Client: The target is a PilZ domain-containing protein, with this sequence: MLASRTSATTSNPWAEAAYAVPLRVDRSRAPLYRLANVGHEPLEGLTFSLLGSGVMNTGTPRRLDVGATLEVTIRGEDLARRSVLVVRWFRPTGEEYLWRVSF

The starting antibody Fv, numbered sequentially along each chain, is: VH: EVQLVESGGGVVQPGRSLRLSCAASGFKYEEQNGHWVRQAPGKGLEWVAVITAFLDLEYYADSVKGRFTISRDNSKSTLYLQMNNLRAEDTAVYYCARQPLKELEEIELIKRYLDYWGQGTLVTVSS VL: QSVLTQPPSVSAAPGQKVTISCSGSSSLVILFRVSWYQQLPGTAPKLLIYDKSNRPSGIPDRFSGSKSGTSATLGITGLQTGDEADYYCGTLERFQYRFVFGGGTKLTVL

In silico complex, binder last:
């Protein structure tokens, strides 16, 4: 991790721990989108929801090991303006996170 | 100060309907998950339903699925439980409870506990 | 059904220590942060312990939470007559929104 990504470790006095999004999205081969686990632990129950317009192939919740990738196909007109991808996962400790990803 | 106040309980005959309300102050339901939990006389706690802050997803206990509907009205900061086709075994004190959700910079963290509870409203289903 | 299991009752004298266990299927308890709720007679439940061992403001430190294997444990030291209540463990089922409670434990202070 480079200095330019040094954390926005929040100074929020209510935060229990700093946690950075452990996923990176590769959009360069649309309509095929690749997500990689760039964190330090596996992600459990990884699922996707497409809000707005467009069509996505769906799958069952998946475990994504460190360094592993997965791909989803999302088709639609003007996805960046009309749609949001919601990525949900659980940490091994059971904590649930939601991430709204723009196209 | 967070406060939850239930209302709408009463005595009803089997097969009838009742709507419970839970007025919230000190937080917004669009920012937190809302739960209903019930307790039959002399019994333990039984989780009933949840509506999530994100996407308004609804989940129900098997014992009430298809008969009960959870909803919320964000303009009134109020959580609802519509109970249809009531049965004697639905007799209980009904509590609303809050499951906190914390927004971090890019993500939302869902906490795994119910931090505030109302004082409850009694529903009695009898002939 | 996959339910959190608690002893139905425990008792001890004032000033003593008591523990209350909460166990379930291994995957339900091992990775979850169990919470504990106190229900005094005639009142609503109140959060007592969250995320396994944390106390909300206003809860005295004689209440403690811990985990041993697949069981969660609530410890109460220096028992007072005002601690007489029902105690419930609870958690979300792993990777789901569905909340579950143990059957409850009645604490009697003799």

Consultant: All the structures and outcomes here are model predictions, not experimental measurements.

Client: What happens with VH Phe54Leu in CDR-H2 together with VL Arg33Phe in CDR-L1?

Consultant: Predicted binding is stronger, and this variant becomes the reference. VH Phe54 rests against target Leu98, whereas the leucine lies against target Arg100. VL Arg33 forms a salt bridge with target Glu95, and the phenylalanine packs against that glutamate instead. The bridge appears dispensable, but neither substitution can take the credit alone.

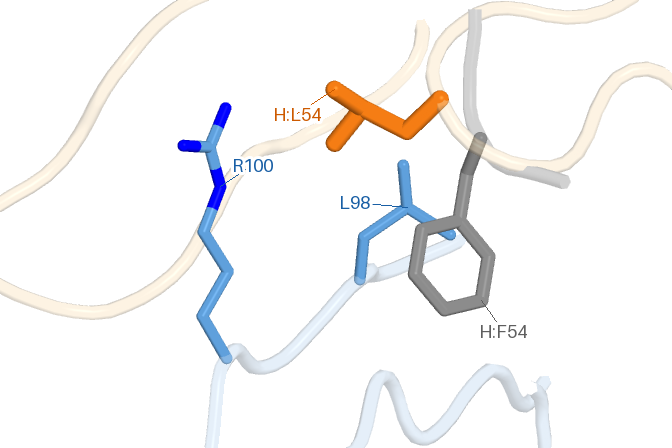
VH Phe54Leu near target Leu98 and Arg100, with the old side chain gray, the new one orange and target residues blue. Each close-up shows one of several predicted models, with close polar atoms joined by dashes; the discussion ignores those that don't recur across predictions.

Client: And VH Leu109Arg, in CDR-H3?

Consultant: Predicted affinity falls sharply. The leucine sits against target Glu16 and Tyr97, while the arginine variant cannot be placed with confidence. Despite the nearby acid, this spot probably needs compact hydrophobic packing more than a long, charged side chain.

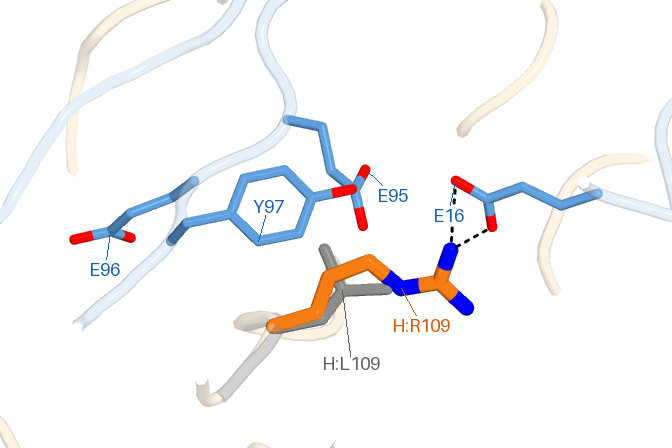
VH Leu109Arg with target Glu16, Glu95, Glu96 and Tyr97.

Client: What about VH Lys102Gln with VH Arg112Asn, in the same loop?

Consultant: The pair comes out far behind in the prediction. Lys102 only grazes target Glu16, and the glutamine hydrogen-bonds to target Thr6. Arg112 hydrogen-bonds to the backbone of target Gly94, while the shorter asparagine finds no stable partner. The binder also shifts: VL Phe33 leaves target Glu95, and VL Phe32 meets target Thr93 and Gly94. Losing the arginine's reach may matter, though this variant cannot separate the substitutions.

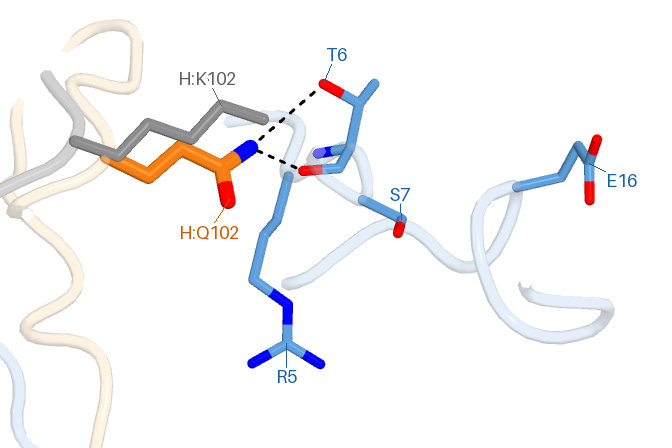
VH Lys102Gln with target Arg5, Thr6, Ser7 and Glu16.

Client: How does VH Leu104Asp, also in CDR-H3, fare?

Consultant: It is predicted to impair binding severely, and the variant's placement is uncertain. The leucine merely brushes target Tyr97, so its contacts do not explain such a loss. An aspartate might disturb the loop's shape or add unwelcome charge.

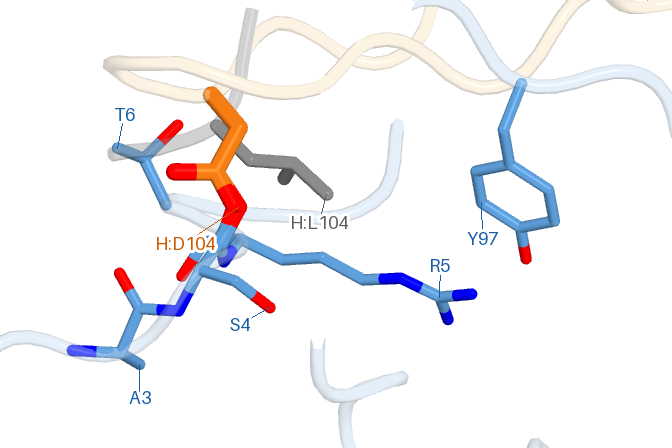
VH Leu104Asp with target Ala3, Ser4, Arg5, Thr6 and Tyr97.

Client: What does VL Ser53Thr do in CDR-L2?

Consultant: Predicted binding is essentially unchanged, so the reference stays. The serine skims target Ser11, and the threonine makes no lasting contact. Elsewhere, VH Arg112 gains packing with target Gly94. A conservative swap at the rim seems to matter little.

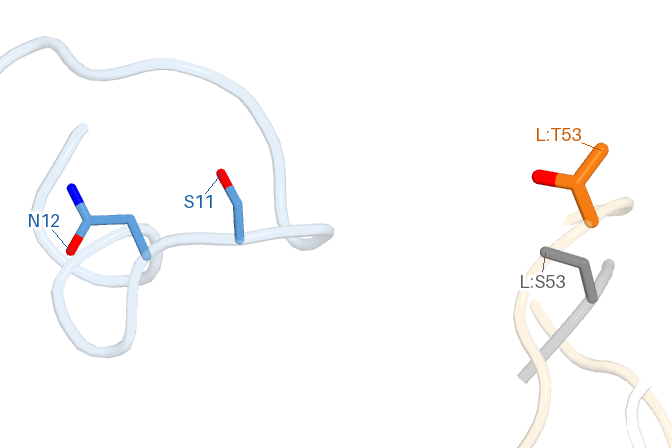
VL Ser53Thr with target Ser11 and Asn12.

Client: Suppose VH Glu106Phe in CDR-H3 is combined with VL Phe95Lys in CDR-L3?

Consultant: The predicted effect is negative. VH Glu106 lightly touches target Val21, Leu98, Trp99 and Arg100, and the phenylalanine grazes only Trp99. VL Phe95 lies against target Glu44, Phe90, Pro92 and Gly94, whereas the lysine keeps just Glu44, adding a salt bridge to it. That charge pair may not repay the lost aromatic packing, but either substitution could be responsible.

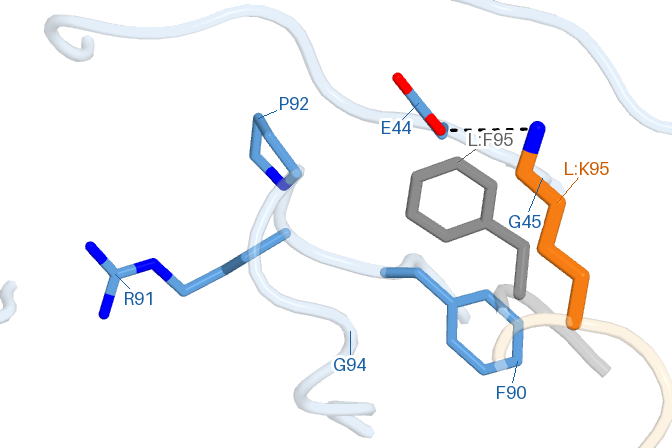
VL Phe95Lys with target Glu44, Gly45, Phe90, Arg91, Pro92 and Gly94.

Client: And VH Glu105Asp, in CDR-H3?

Consultant: Predicted affinity holds level, and the substitution is not kept. Neither acid engages the target consistently, so shortening the side chain presumably costs nothing.

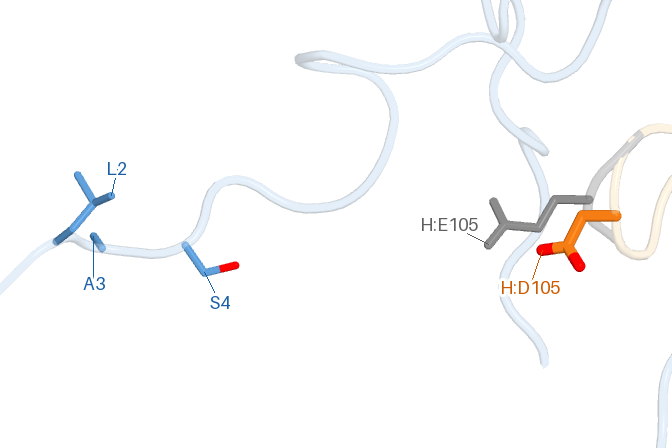
VH Glu105Asp with target Leu2, Ala3 and Ser4.

Client: What about VL Phe95Ser?

Consultant: Predicted binding is weaker. The serine retains none of the ring's packing with target Glu44, Phe90, Pro92 and Gly94. Its neighbors lose hydrogen bonds too, VL Arg94 to the backbone of target Pro92 and VL Tyr97 to target Arg88. In this reference, the ring may help seat CDR-L3.

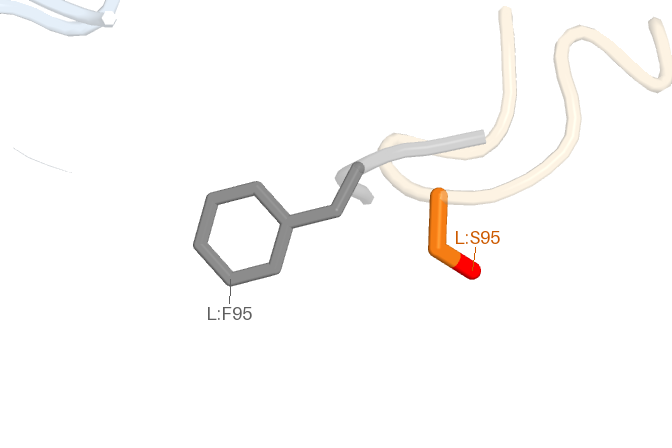
VL Phe95Ser, with no target residue close enough to be drawn.

Client: How does VH Lys111Arg, in CDR-H3, compare?

Consultant: It comes out behind in the prediction. The lysine forms a salt bridge with target Glu16, which the arginine fails to keep. New packing of VH Arg112 with target Gly94 and VL Tyr97 with target Phe90 apparently does not compensate. The charge is the same, so side-chain shape may be the issue.

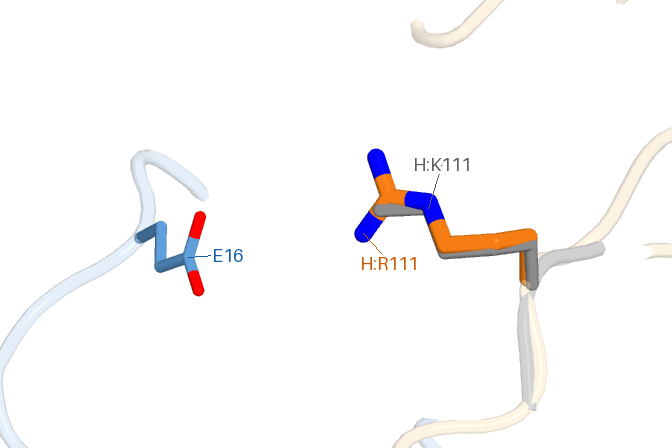
VH Lys111Arg with target Glu16.

Client: What comes of VH Arg112Leu plus VL Phe95Arg?

Consultant: The predicted effect is strongly negative. The reference has VH Arg112 bonded to the backbone of target Gly94 and VL Phe95 against the patch around target Phe90, but the variant has no reliable bound arrangement. Leucine's side chain cannot donate that hydrogen bond, and arginine brings charge to a largely nonpolar patch. Either could contribute.

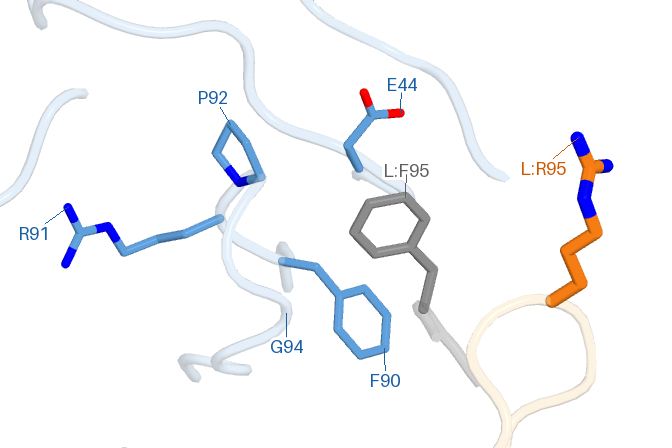
VL Phe95Arg, overlaid on the reference complex, with target Glu44, Phe90, Arg91, Pro92 and Gly94.

Client: And VH Ile107Val, in CDR-H3?

Consultant: Predicted affinity rises, making this the new reference. The isoleucine contacts target Tyr19, Tyr97 and Trp99, and the valine keeps Tyr97 and Trp99. Losing a contact does not explain a gain, but the smaller branched side chain may fit more comfortably against these aromatic rings.

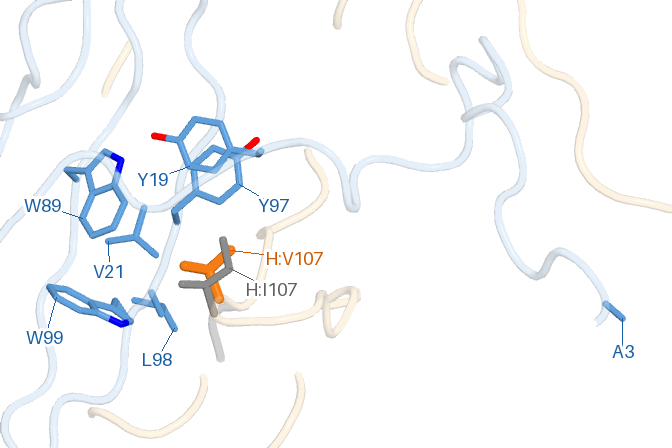
VH Ile107Val with target Tyr19, Val21, Trp89, Tyr97 and Trp99 among its neighbors.

Client: What does VH Lys102Gln do by itself?

Consultant: Predicted binding stays about the same, and the reference stands. Here Lys102 has a salt bridge with target Glu16, while the glutamine has no steady partner. VH Lys111 also loses its bridge to Glu16, and VH Val107 gains contact with target Trp89. Those bridges look expendable here, which points toward VH Arg112Asn in the earlier paired loss, although the reference has since changed.

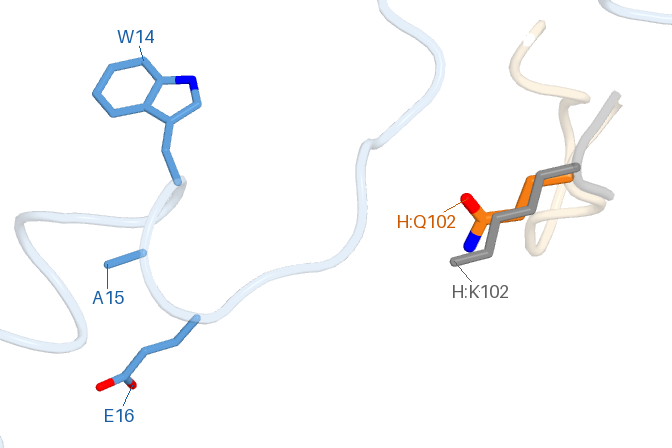
VH Lys102Gln with target Trp14, Ala15 and Glu16.

Client: How about VL Arg94Met, in CDR-L3?

Consultant: The prediction shows no real difference, so the arginine stays. It grazes target Pro92, and the methionine brushes Pro92, Thr93 and Gly94. The binder shifts, and VH Lys102 loses its bridge to target Glu16. Such light contact with this target loop seems not to require a charge.

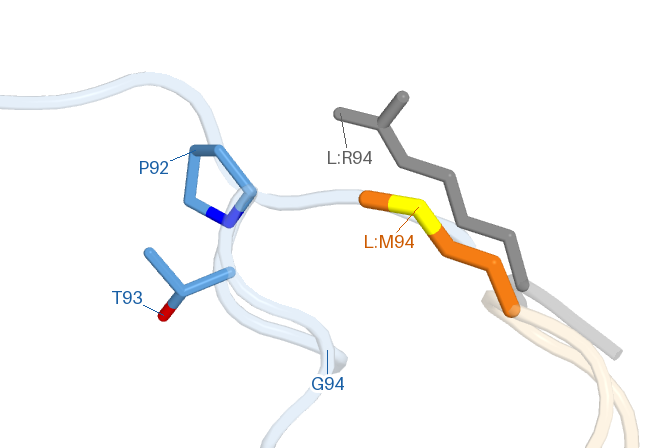
VL Arg94Met with target Pro92, Thr93 and Gly94.

Client: And VH Glu108Tyr, in CDR-H3?

Consultant: It is predicted to improve binding and joins the reference. Both residues make a backbone-to-backbone hydrogen bond with target Leu98. The glutamate's salt bridge with target Arg100 gives way to tyrosine packing against that arginine, while VH Leu54 loses contact with it. An aromatic face can suit arginine well, and may be worth more than a charge pair that competes with water.

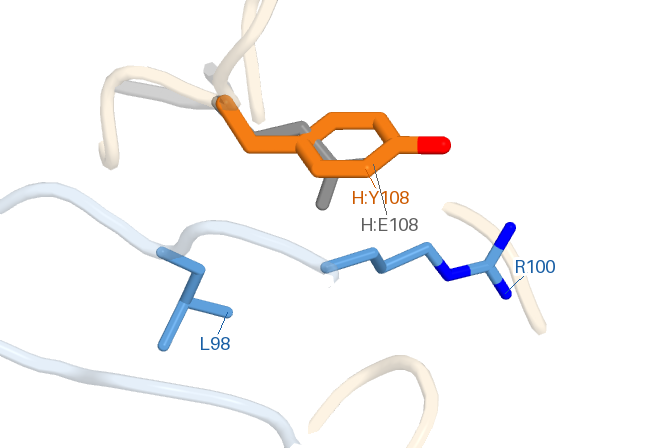
VH Glu108Tyr with target Leu98 and Arg100.

Client: What happens with VH Thr52Arg, in CDR-H2?

Consultant: The predicted effect is neutral, and it is not carried forward. The threonine has no persistent contact, whereas the arginine forms a salt bridge with target Glu96. VH Leu54 gains packing with target Leu98, but VH Leu55 leaves target Ser49 and Leu51. The gains and losses plausibly cancel.

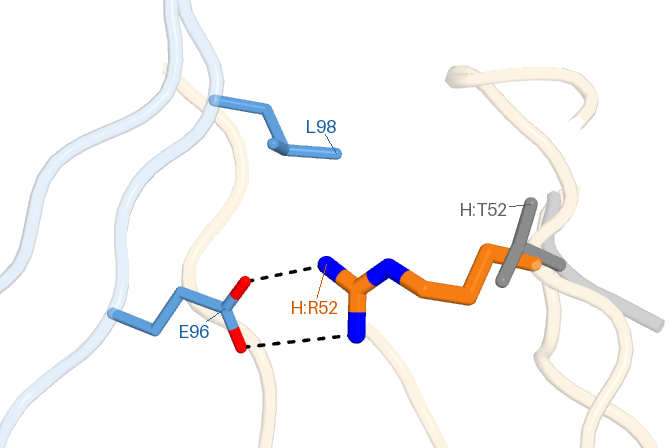
VH Thr52Arg with target Glu96 and Leu98.

Client: What about VL Phe95Ser on the current reference?

Consultant: This time predicted affinity hardly moves, and the phenylalanine stays. The ring lies against target Glu44, Gly45 and Phe90, while the serine just reaches target Arg88. The binder shifts, and VL Arg94 gains a backbone hydrogen bond to Arg88 as VL Tyr97 loses its hold there. The ring's value seems to depend on context, perhaps because the improved CDR-H3 now tolerates this rearrangement.

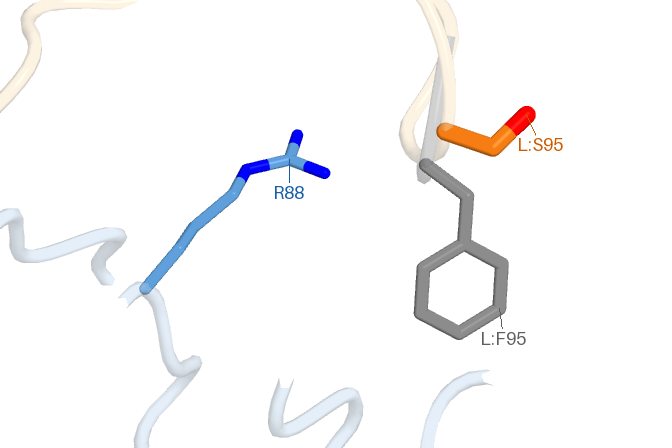
VL Phe95Ser with target Arg88.

Client: Which design is best overall?

Consultant: The one carrying VH Phe54Leu, Ile107Val and Glu108Tyr with VL Arg33Phe. Its predicted binding is much stronger than the starting design's, and its interface is modelled with confidence: VH: EVQLVESGGGVVQPGRSLRLSCAASGFKYEEQNGHWVRQAPGKGLEWVAVITALLDLEYYADSVKGRFTISRDNSKSTLYLQMNNLRAEDTAVYYCARQPLKELEEVYLIKRYLDYWGQGTLVTVSS VL: QSVLTQPPSVSAAPGQKVTISCSGSSSLVILFFVSWYQQLPGTAPKLLIYDKSNRPSGIPDRFSGSKSGTSATLGITGLQTGDEADYYCGTLERFQYRFVFGGGTKLTVL

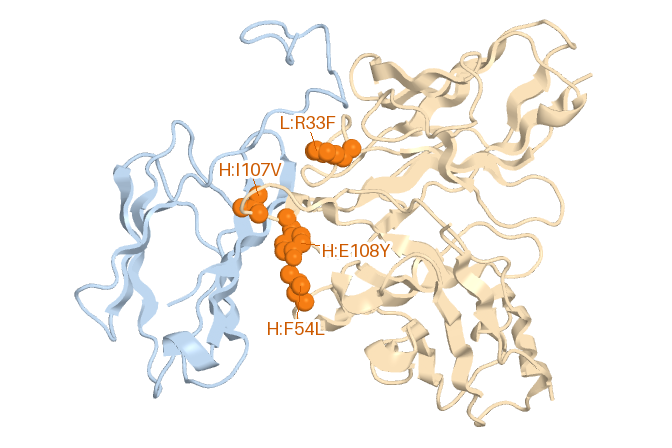
The final complex, with the target pale blue, the binder pale orange and side chains that differ from the start as orange spheres.

Client: So what does this target want from a binder?

Consultant: The predictions favor a CDR-H3 running along the target strand from Glu95 to Arg100, with VH Tyr108 and Ile110 pairing backbone to backbone with target Leu98 and Glu96. They favor a small branched hydrophobe at VH 107 against target Tyr97 and Trp99, an aromatic at VH 108 against target Arg100, and leucine at VH 109 against target Glu95 and Tyr97. VH Arg112, which now bridges to target Glu96, looks worth keeping, though it is never changed alone.

Around that core, VH Leu55 covers target Ser49, Leu51 and Val86, VL Phe33 covers target Gly94 and Glu95, and VL Arg94, Phe95 and Tyr97 engage the patch around target Glu44, Arg88 and Phe90. Phenylalanine is the safer choice at VL 95, though not always needed.

The predictions argue against aspartate at VH 104 and arginine at VH 109 or 111. They also caution against adding salt bridges for their own sake: the variants with new ones at VH 52 and VL 95 show no predicted gain, while two improved variants trade a bridge for aromatic packing.